Mutating an antibody against a Burkholderiales DUF2158 protein

A lone tryptophan, set in a strand, marked the site studied here on a DUF2158 domain-containing protein from Burkholderiales. The binder was an antibody Fv. All structures and binding effects were computed from modelled interfaces, and none was measured.

Target, possibly one domain of the protein: MVKSAHIKGKVTYREGDGAHITIPLGPCEVEETAQDVTISWVDGETHGSTAIPIGDFKRYVSSRAIELVTTEPA

Starting antibody: VH: QVQLQESGPGLVKPSETLSVTCTVSGGSIIGGLNVWGWIRQPPGKGLEWIGSIDPRGKPTYNPSLKSRVTISVDTSKNQFSLKLSSVTAADTAVYYCARAYLDLSGRGIGPPNHFFDHWGQGTLVTVSS VL: DIQMTQSPSTLSASVGDSVTITCRASQSISDLLAWYQQKPGKAPKLLIYKASTLQSGVPSRFSGSGSGTEFTLTISSLQPDDFATYYCQQTISTLWTFGQGTKLEIK

Modelled complex:
């Protein structure tokens, strides 16, 4: 199930070479699997999508670097 | 679930500003990765994209109209609006608002693939003396 | 700007026929193309995205193909409900452009 979220702090991922890349601040979509969370974002003419370990995702949510959008009325 | 509805004046005089508002229900304009756009269709003619507003609140405009177009968002009402200045009879059209849904398939870095999966019913705006 | 050119402008056919509508892009758009159906007095309705993927609820008699600069929409075994105007749209750029439309009329 895809959920809406916001990147509010420093969230990084690695793609191939060991360098960490920062996901841009702002809106994203997240989809949880058994072991990973896929994060998708758009920045101008660029769409990015990466998977991070579920443990890393949970730490980002706990630290509020990633904030999930609630589905309940305010 | 997402629903869009246009509202506007119906009639606008030449040289004045055309203003149309889209009310969105079943989803937030600023949240998520979708884009919210304005498309128009003169009677008996084809579709023309006017402009849109991206997930970060930044507008993008059709270059042929850019000098006359402003798109804005009212987040408290979950509405986005189109203003088109200095209108002529050529601006007579049905004005549609629509959601451009982001295709989430794939991994890595690439162009975003948005397509208009939800449309309002359209509102005719006539430019006439 | 990426220009989209449809052909033919008007197509006449009978119920039960199969028809093909062509869309050509002025530069490569990969497979990032959408097709829309529009009936008189109604908003356009998404049929196909990514050149060949059917939107949910669209009958399987609609199919799309193509990549690069040349794309087709095929409607097999035409039904009365299929007589409408069809538009293609490139979806590779946020400066979106549509084809000029193809009107499919009953013969």
């Amino acid at each position: 199930m895809v959920k809406s979220a916001h990147i509010k702090g420093k969230v990084t991922y690695r793609e191939g070479d060991g360098a960490h890349i920062t996901i841009p601040l702002g809106p994203c979509e997240v989809e949880e699997t058994a072991q990973d969370v896929t994060i998708s974002w758009v920045d101008g003419e660029t769409h990015g999508s990466t998977a991070i370990p579920i443990g890393d995702f949970k730490r980002y949510v706990s630290s509020r670097a990633i904030e999930l959008v609630t589905t309940e009325p305010a | 679930q997402v629903q869009l509805q246009e509202s506007g004046p119906g009639l606008v005089k030449p040289s004045e500003t055309l203003s149309v508002t889209c009310t969105v229900s079943g989803g937030s304009i600023i949240g998520g990765l979708n884009v919210w756009g304005w498309i128009r269709q003169p009677p008996g003619k084809g579709l023309e994209w006017i402009g849109s507003i991206d997930p970060r609140g930044k507008p993008t405009y059709n270059p042929s109209l850019k000098s006359r177009v402003t798109i804005s968002v009212d987040t408290s009402k979950n509405q986005f609006s189109l203003k088109l200045s200095s209108v002529t009879a050529a601006d007579t059209a049905v004005y549609y608002c629509a959601r451009a849904y982001l295709d989430l398939s794939g991994r890595g870095i690439g162009p975003p693939n948005h397509f208009f999966d939800h449309w309002g019913q359209g509102t005719l705006v006539t430019v006439s003396s | 700007d990426i220009q989209m050119t449809q052909s033919p402008s008007t197509l006449s056919a009978s119920v039960g026929d199969s028809v093909t509508i062509t869309c050509r892009a002025s530069q490569s758009i990969s497979d990032l193309l959408a097709w829309y159906q529009q009936k008189p007095g109604k908003a356009p309705k998404l049929l196909i995205y990514k050149a060949s993927t059917l939107q949910s609820g669209v009958p399987s008699r609609f199919s799309g193909s193509g990549s690069g600069t040349e794309f087709t929409l095929t409607i097999s075994s035409l039904q009365p409900d299929d007589f409408a105007t069809y538009y293609c749209q490139q979806t590779i750029s946020t400066l979106w452009t549509f084809g000029q439309g193809t009107k499919l009329e009953i013969k």

Heavy and light chain residues carry the prefixes H: and L:, while target residues have none, so the tryptophan is W41. Numbering runs sequentially along each chain. Each trial was built on and compared with the reference, the best design up to that point.

Trial 1 combined H:P55W+H:P112Y. H:P55 in CDR-H2 grazed P27, and H:P112 in CDR-H3 packed on V42, E45, T46 and H47. The variant showed a large loss in predicted affinity. It had no reliable pose, so its contacts were unknown, but large aromatics may not have fitted where compact prolines had been.

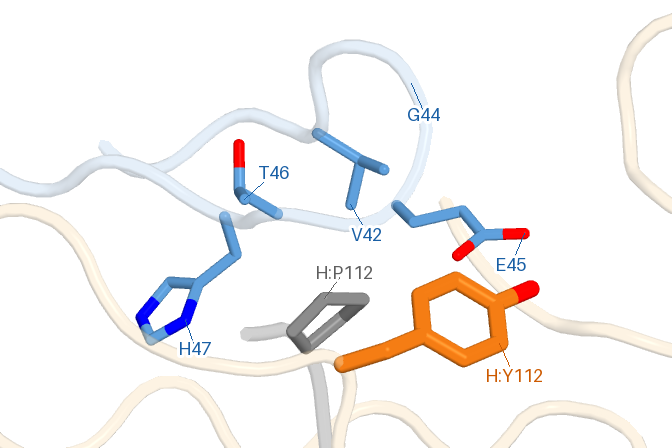
H:P112Y beside V42 and E45 to H47, with the old side chain gray, the new one orange and the target blue. The close-ups each come from a single predicted structure, whose polar contacts are dashed; some don't hold up in repeat predictions, and the text doesn't count them.

Trial 2 tested H:L33M+H:G110D+H:P112R. H:L33 in CDR-H1 lay against P27, C28, E29, S40 and W41. In CDR-H3, H:G110 hydrogen-bonded to H47, backbone to backbone, and H:P112 covered V42 and E45 to H47. The bottom line was poorer predicted binding. No dependable pose emerged, and no single mutation could be blamed.

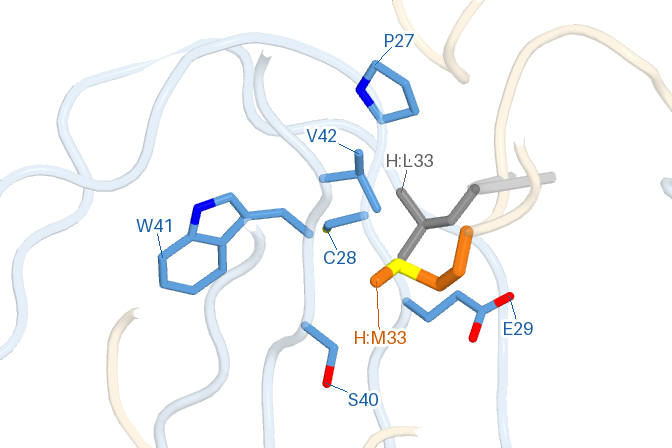
H:L33M with P27 to E29 and S40 to V42.

Trial 3 paired H:L33F+H:L104I, changing the leucine on W41 and a CDR-H3 leucine resting on V2 and E29. Predicted binding afterwards was much weaker. The pose was again uncertain. Both replacements were hydrophobic, which suggested that shape mattered as well.

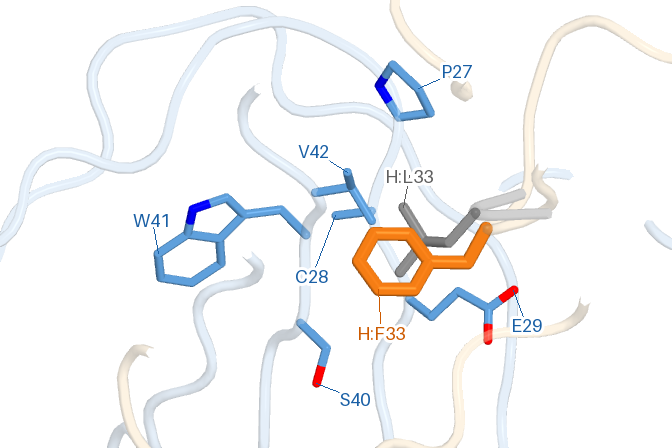
H:L33F with P27 to E29 and S40 to V42.

Trial 4 made H:G31T alone, at a CDR-H1 glycine with no steady target contact. Predicted affinity showed a large gain, and the variant became the reference. The threonine packed on V69, and H:L33 added V42 to its contacts. A small side chain probably filled unused space, its methyl group suiting the nonpolar valine.

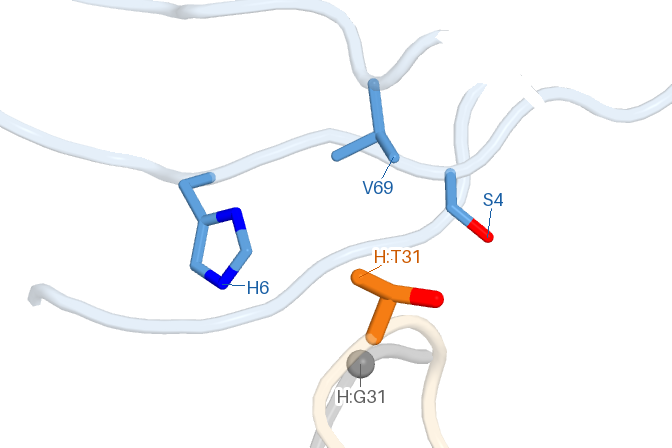
H:G31T near S4, H6 and V69.

Trial 5 introduced H:R56H+H:I109R+H:P112V. H:R56 in CDR-H2 hydrogen-bonded to the backbones of L25 and V42 and packed on P27. H:I109 in CDR-H3 brushed Y13, W41 and T46 to G48, while H:P112 covered V42 and E45 to H47. The upshot was poorer predicted binding. H:H56 kept only the V42 bond, and H:R109 remained a glancing contact. H:V112 preserved the packing and added a backbone bond with E45, plausibly through the amide hydrogen that proline lacks. However, H:L102 in CDR-H3 lost its packing on V42 and H47, a possible cause of the decline.

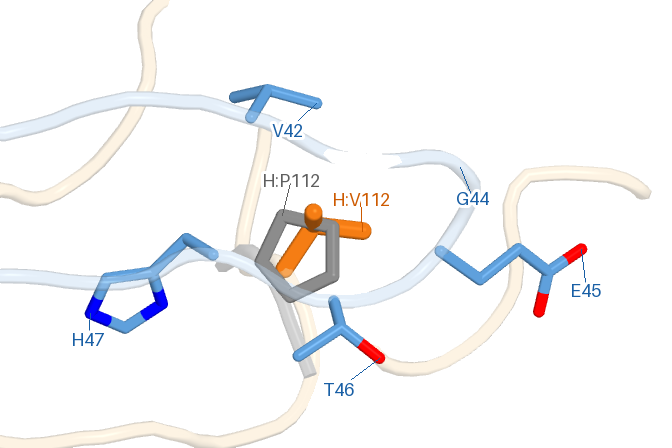
H:P112V beside V42 and G44 to H47.

Trial 6 made H:L33I alone. The leucine packed on P27 to E29 and S40 to V42, and its backbone hydrogen-bonded to E29. Binding was predicted to be far weaker. Isoleucine lost P27 and the E29 bond, and CDR-H3 contacts shifted. H:L104 traded E29 for S40, H:L102 left V42, and H:P112 left H47, although the loop gained hydrogen bonds to H47. Since the two residues are isomers, this patch apparently needed leucine's particular shape.

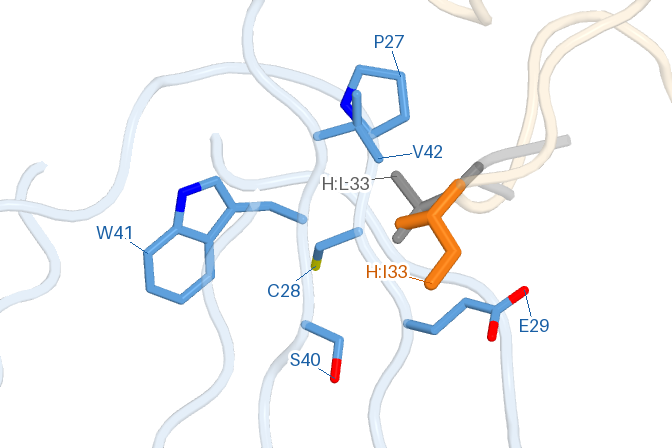
H:L33I with P27 to E29 and S40 to V42.

Trial 7 combined H:R107P+H:P112V+L:T94Y. H:R107 in CDR-H3 skimmed T38 and S49 to A51, and H:P112 lay on V42 and E45 to H47. L:T94 in CDR-L3 packed on E45 and hydrogen-bonded to it through both backbone and side chain. Predicted affinity fell. H:P107 only grazed S49, and H:V112 again bonded to E45. L:Y94 still packed on E45 but exchanged its bonds there for one to the G44 backbone. That exchange may have been costly, as may H:L102 leaving V42 and H:L104 leaving E29.

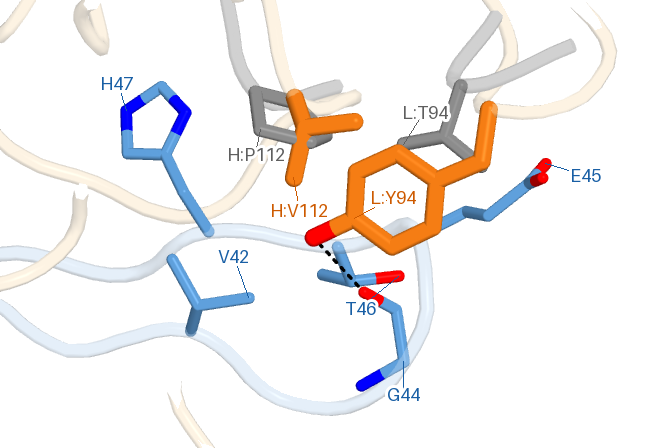
H:P112V and L:T94Y around V42 and G44 to H47.

Trial 8 tested H:R56H+H:P112V+H:H114Y. The arginine touched L25, P27 and V42, the proline covered V42 and E45 to H47, and H:H114 in CDR-H3 had no steady contact. The result was improved predicted binding, and this became the reference. H:H56 and H:V112 behaved as in trial 5, and H:Y114 lightly touched V42. H:L104 loosened from E29, but H:L102 kept its packing. The contrast with trial 5 suggested that H:H114Y helped, H:I109R hurt, or both.

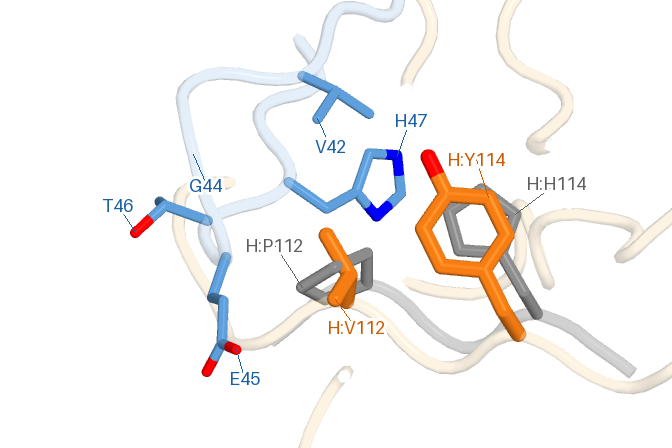
H:P112V and H:H114Y around V42 and G44 to H47.

Trial 9 introduced H:L33M+H:L104I+H:R107H. H:L33 spanned P27 to E29 and S40 to V42, H:L104 grazed E29, S40 and H47, and H:R107 now packed on S49 and T50. Modelled binding was weaker. H:H107 kept those contacts and H:I104 stayed marginal, but H:M33 lost P27, C28 and V42, while H:L102 lost H47. The unbranched methionine probably covered the patch less well than leucine.

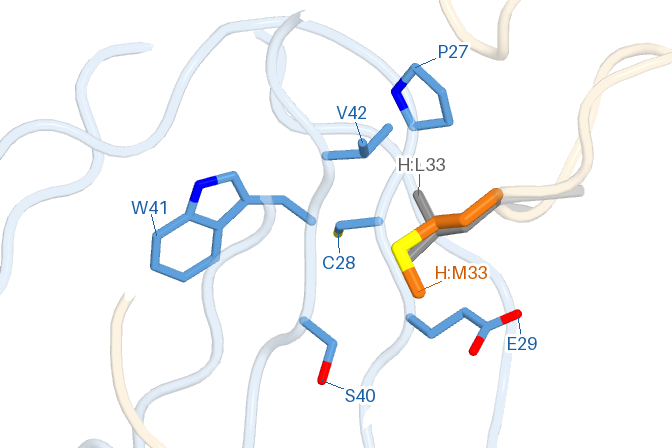
H:L33M with P27 to E29 and S40 to V42.

Trial 10 combined H:T31Q+H:L33S+H:L104Q, replacing the threonine on V69, the leucine on W41 and the leucine grazing E29, S40 and H47. The variant suffered a large loss in predicted affinity. No credible pose was found. Serine was probably too small and polar to replace leucine's packing, though either glutamine could have contributed.

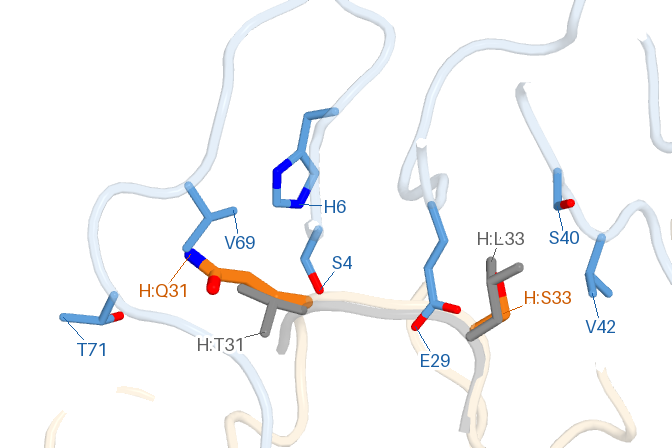
H:L33S and H:T31Q, laid onto the reference's pose, near H6, E29, S40, V42 and V69.

Trial 11 paired H:L104N+H:V112R. The leucine lightly touched E29, S40 and H47, while the valine packed on V42 and E45 to H47 and bonded to the E45 backbone. The bottom line was poorer predicted binding. H:N104 hydrogen-bonded to S40 and H47. H:R112 kept its E45 contacts and bonded to the G44 backbone, but no longer packed on V42, T46 or H47. H:L33 gained a backbone bond to E29 but left V42, and L:T94 lost its backbone bond to E45. The new polar contacts apparently did not repay the lost packing.

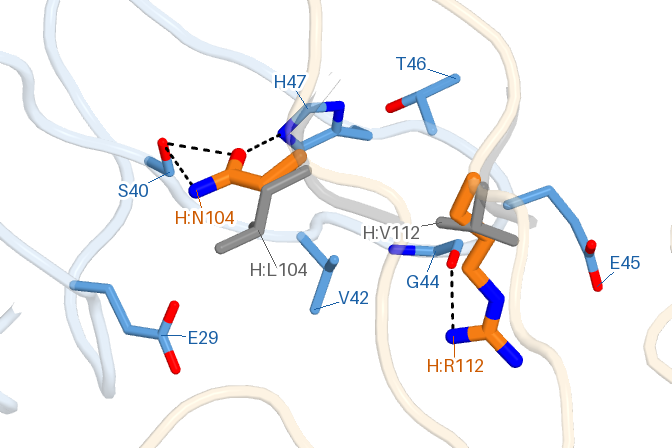
H:V112R and H:L104N near E29, S40, V42 and G44 to H47.

Trial 12 tested H:Y101P+H:G110H, both in CDR-H3. The tyrosine had no steady contact, and the glycine met H47 only through its backbone bond. Predicted binding was stronger, and the variant became the reference. H:H110 kept that bond and also packed on H47, while H:P101 stayed off the target. The backbones of H:L33 and H:D103 bonded to E29 and H47 respectively, and H:L104 packed on V2, although L:T94 lost its backbone bond to E45. The histidine may have added useful surface and the proline may have stiffened the loop, but neither was tested alone.

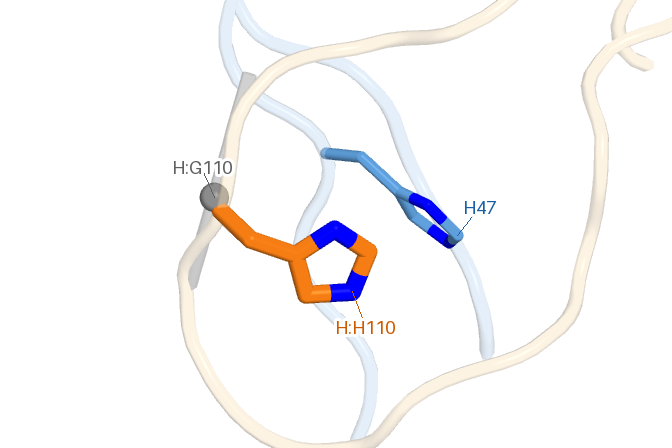
H:G110H beside H47.

Trial 13 introduced H:L33V+H:P55A+H:L102H. H:L33 lay on P27 to E29, S40 and W41, H:P55 now packed on V42, and H:L102 rested on V42 and H47. Predicted affinity dropped sharply. The pose was unreliable, but each mutation made a nonpolar contact residue smaller or more polar, which probably eroded the packing.

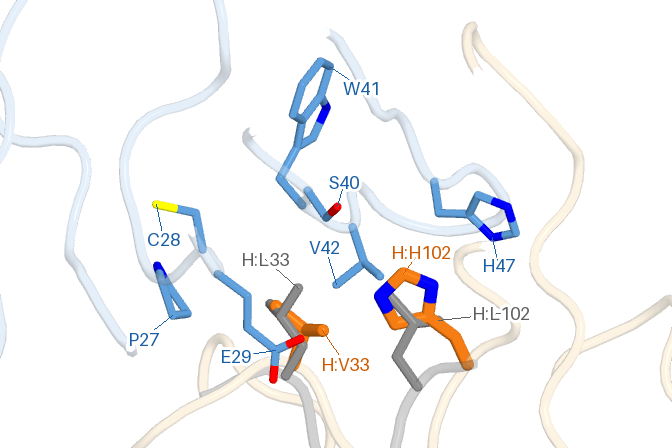
H:L33V and H:L102H near P27 to E29, S40 to V42 and H47.

Trial 14 combined H:T31A+H:H110Q+H:V112H. H:T31 packed on H6 and V69, H:H110 on H47, and H:V112 on V42 and E45 to H47. The net result was poorer predicted binding. H:Q110 preserved the H47 contacts, but H:A31 lost H6, and H:H112 lost V42 and H47. H:I109 gained T46, while L:T94 came away from E45 and H:G106 lost its backbone bond to S49. These scattered losses probably added up.

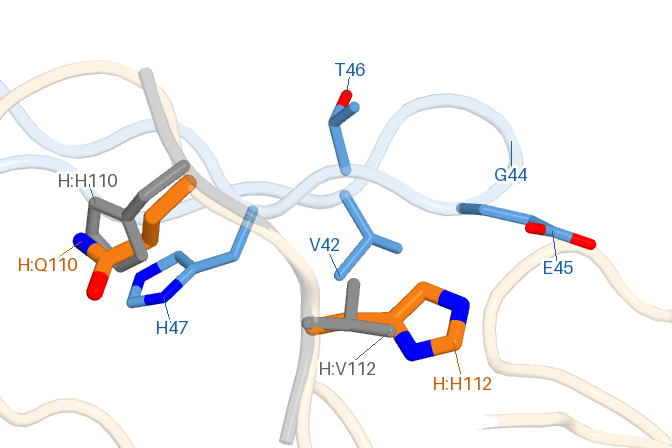
H:V112H and H:H110Q around V42 and G44 to H47.

Trial 15 tested H:I30R+H:G108S+H:P111L. H:I30 in CDR-H1 brushed H6. In CDR-H3, H:G108 shared a backbone bond with S49, and H:P111 grazed E45 and H47. Binding was expected to be weaker. H:R30 bonded to H6 through its backbone, H:S108 and H:L111 kept the old contacts, and H:I109 packed on T46. Only the bond from H:D103 to H47 disappeared, so the contacts did not clearly explain the outcome.

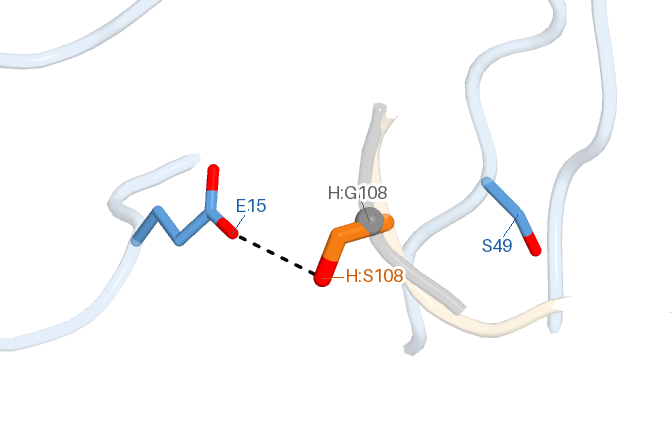
H:G108S near E15 and S49.

The best design overall came from trial 12 and carried H:G31T+H:R56H+H:Y101P+H:G110H+H:P112V+H:H114Y. Its modelled interface was confident, and its predicted binding was far better than that of the starting antibody.

Final antibody: VH: QVQLQESGPGLVKPSETLSVTCTVSGGSIITGLNVWGWIRQPPGKGLEWIGSIDPHGKPTYNPSLKSRVTISVDTSKNQFSLKLSSVTAADTAVYYCARAPLDLSGRGIHPVNYFFDHWGQGTLVTVSS VL: DIQMTQSPSTLSASVGDSVTITCRASQSISDLLAWYQQKPGKAPKLLIYKASTLQSGVPSRFSGSGSGTEFTLTISSLQPDDFATYYCQQTISTLWTFGQGTKLEIK

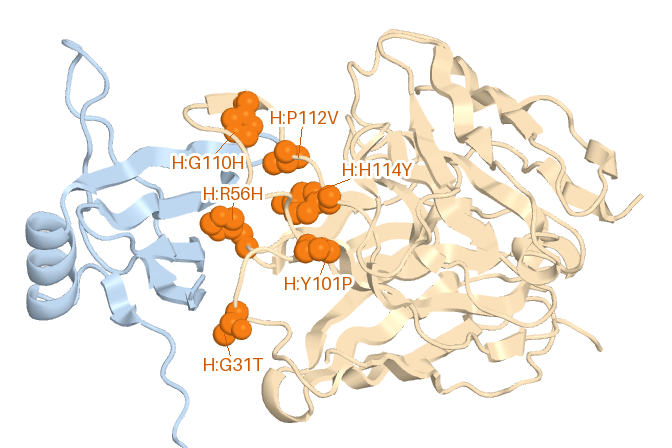
The final complex, with the target pale blue, the binder pale orange and the side chains that differ from the start as orange spheres.

Against this target, the predictions favored leucine at H:33, covering P27 to E29, S40 and W41. Every variant that replaced it fared worse, including the one with isoleucine as its only change. They also favored threonine at H:31, near H6 and V69, the only gain traced to a single mutation.

Around V42 and H47, the preferred arrangement had nonpolar packing from H:P55, H:L102 and H:V112, with H:H56 bonding to the V42 backbone and H:H110 lying against H47. The evidence for these came from combined mutations. CDR-H3 backbone bonds to E45, H47 and S49 completed the interface, along with H:L104 on V2 and E29 and the small polar L:T94 on E45. The predictions argued against reshaping H:33, putting bulky or charged residues at H:112, and giving up close packing for extra hydrogen bonds.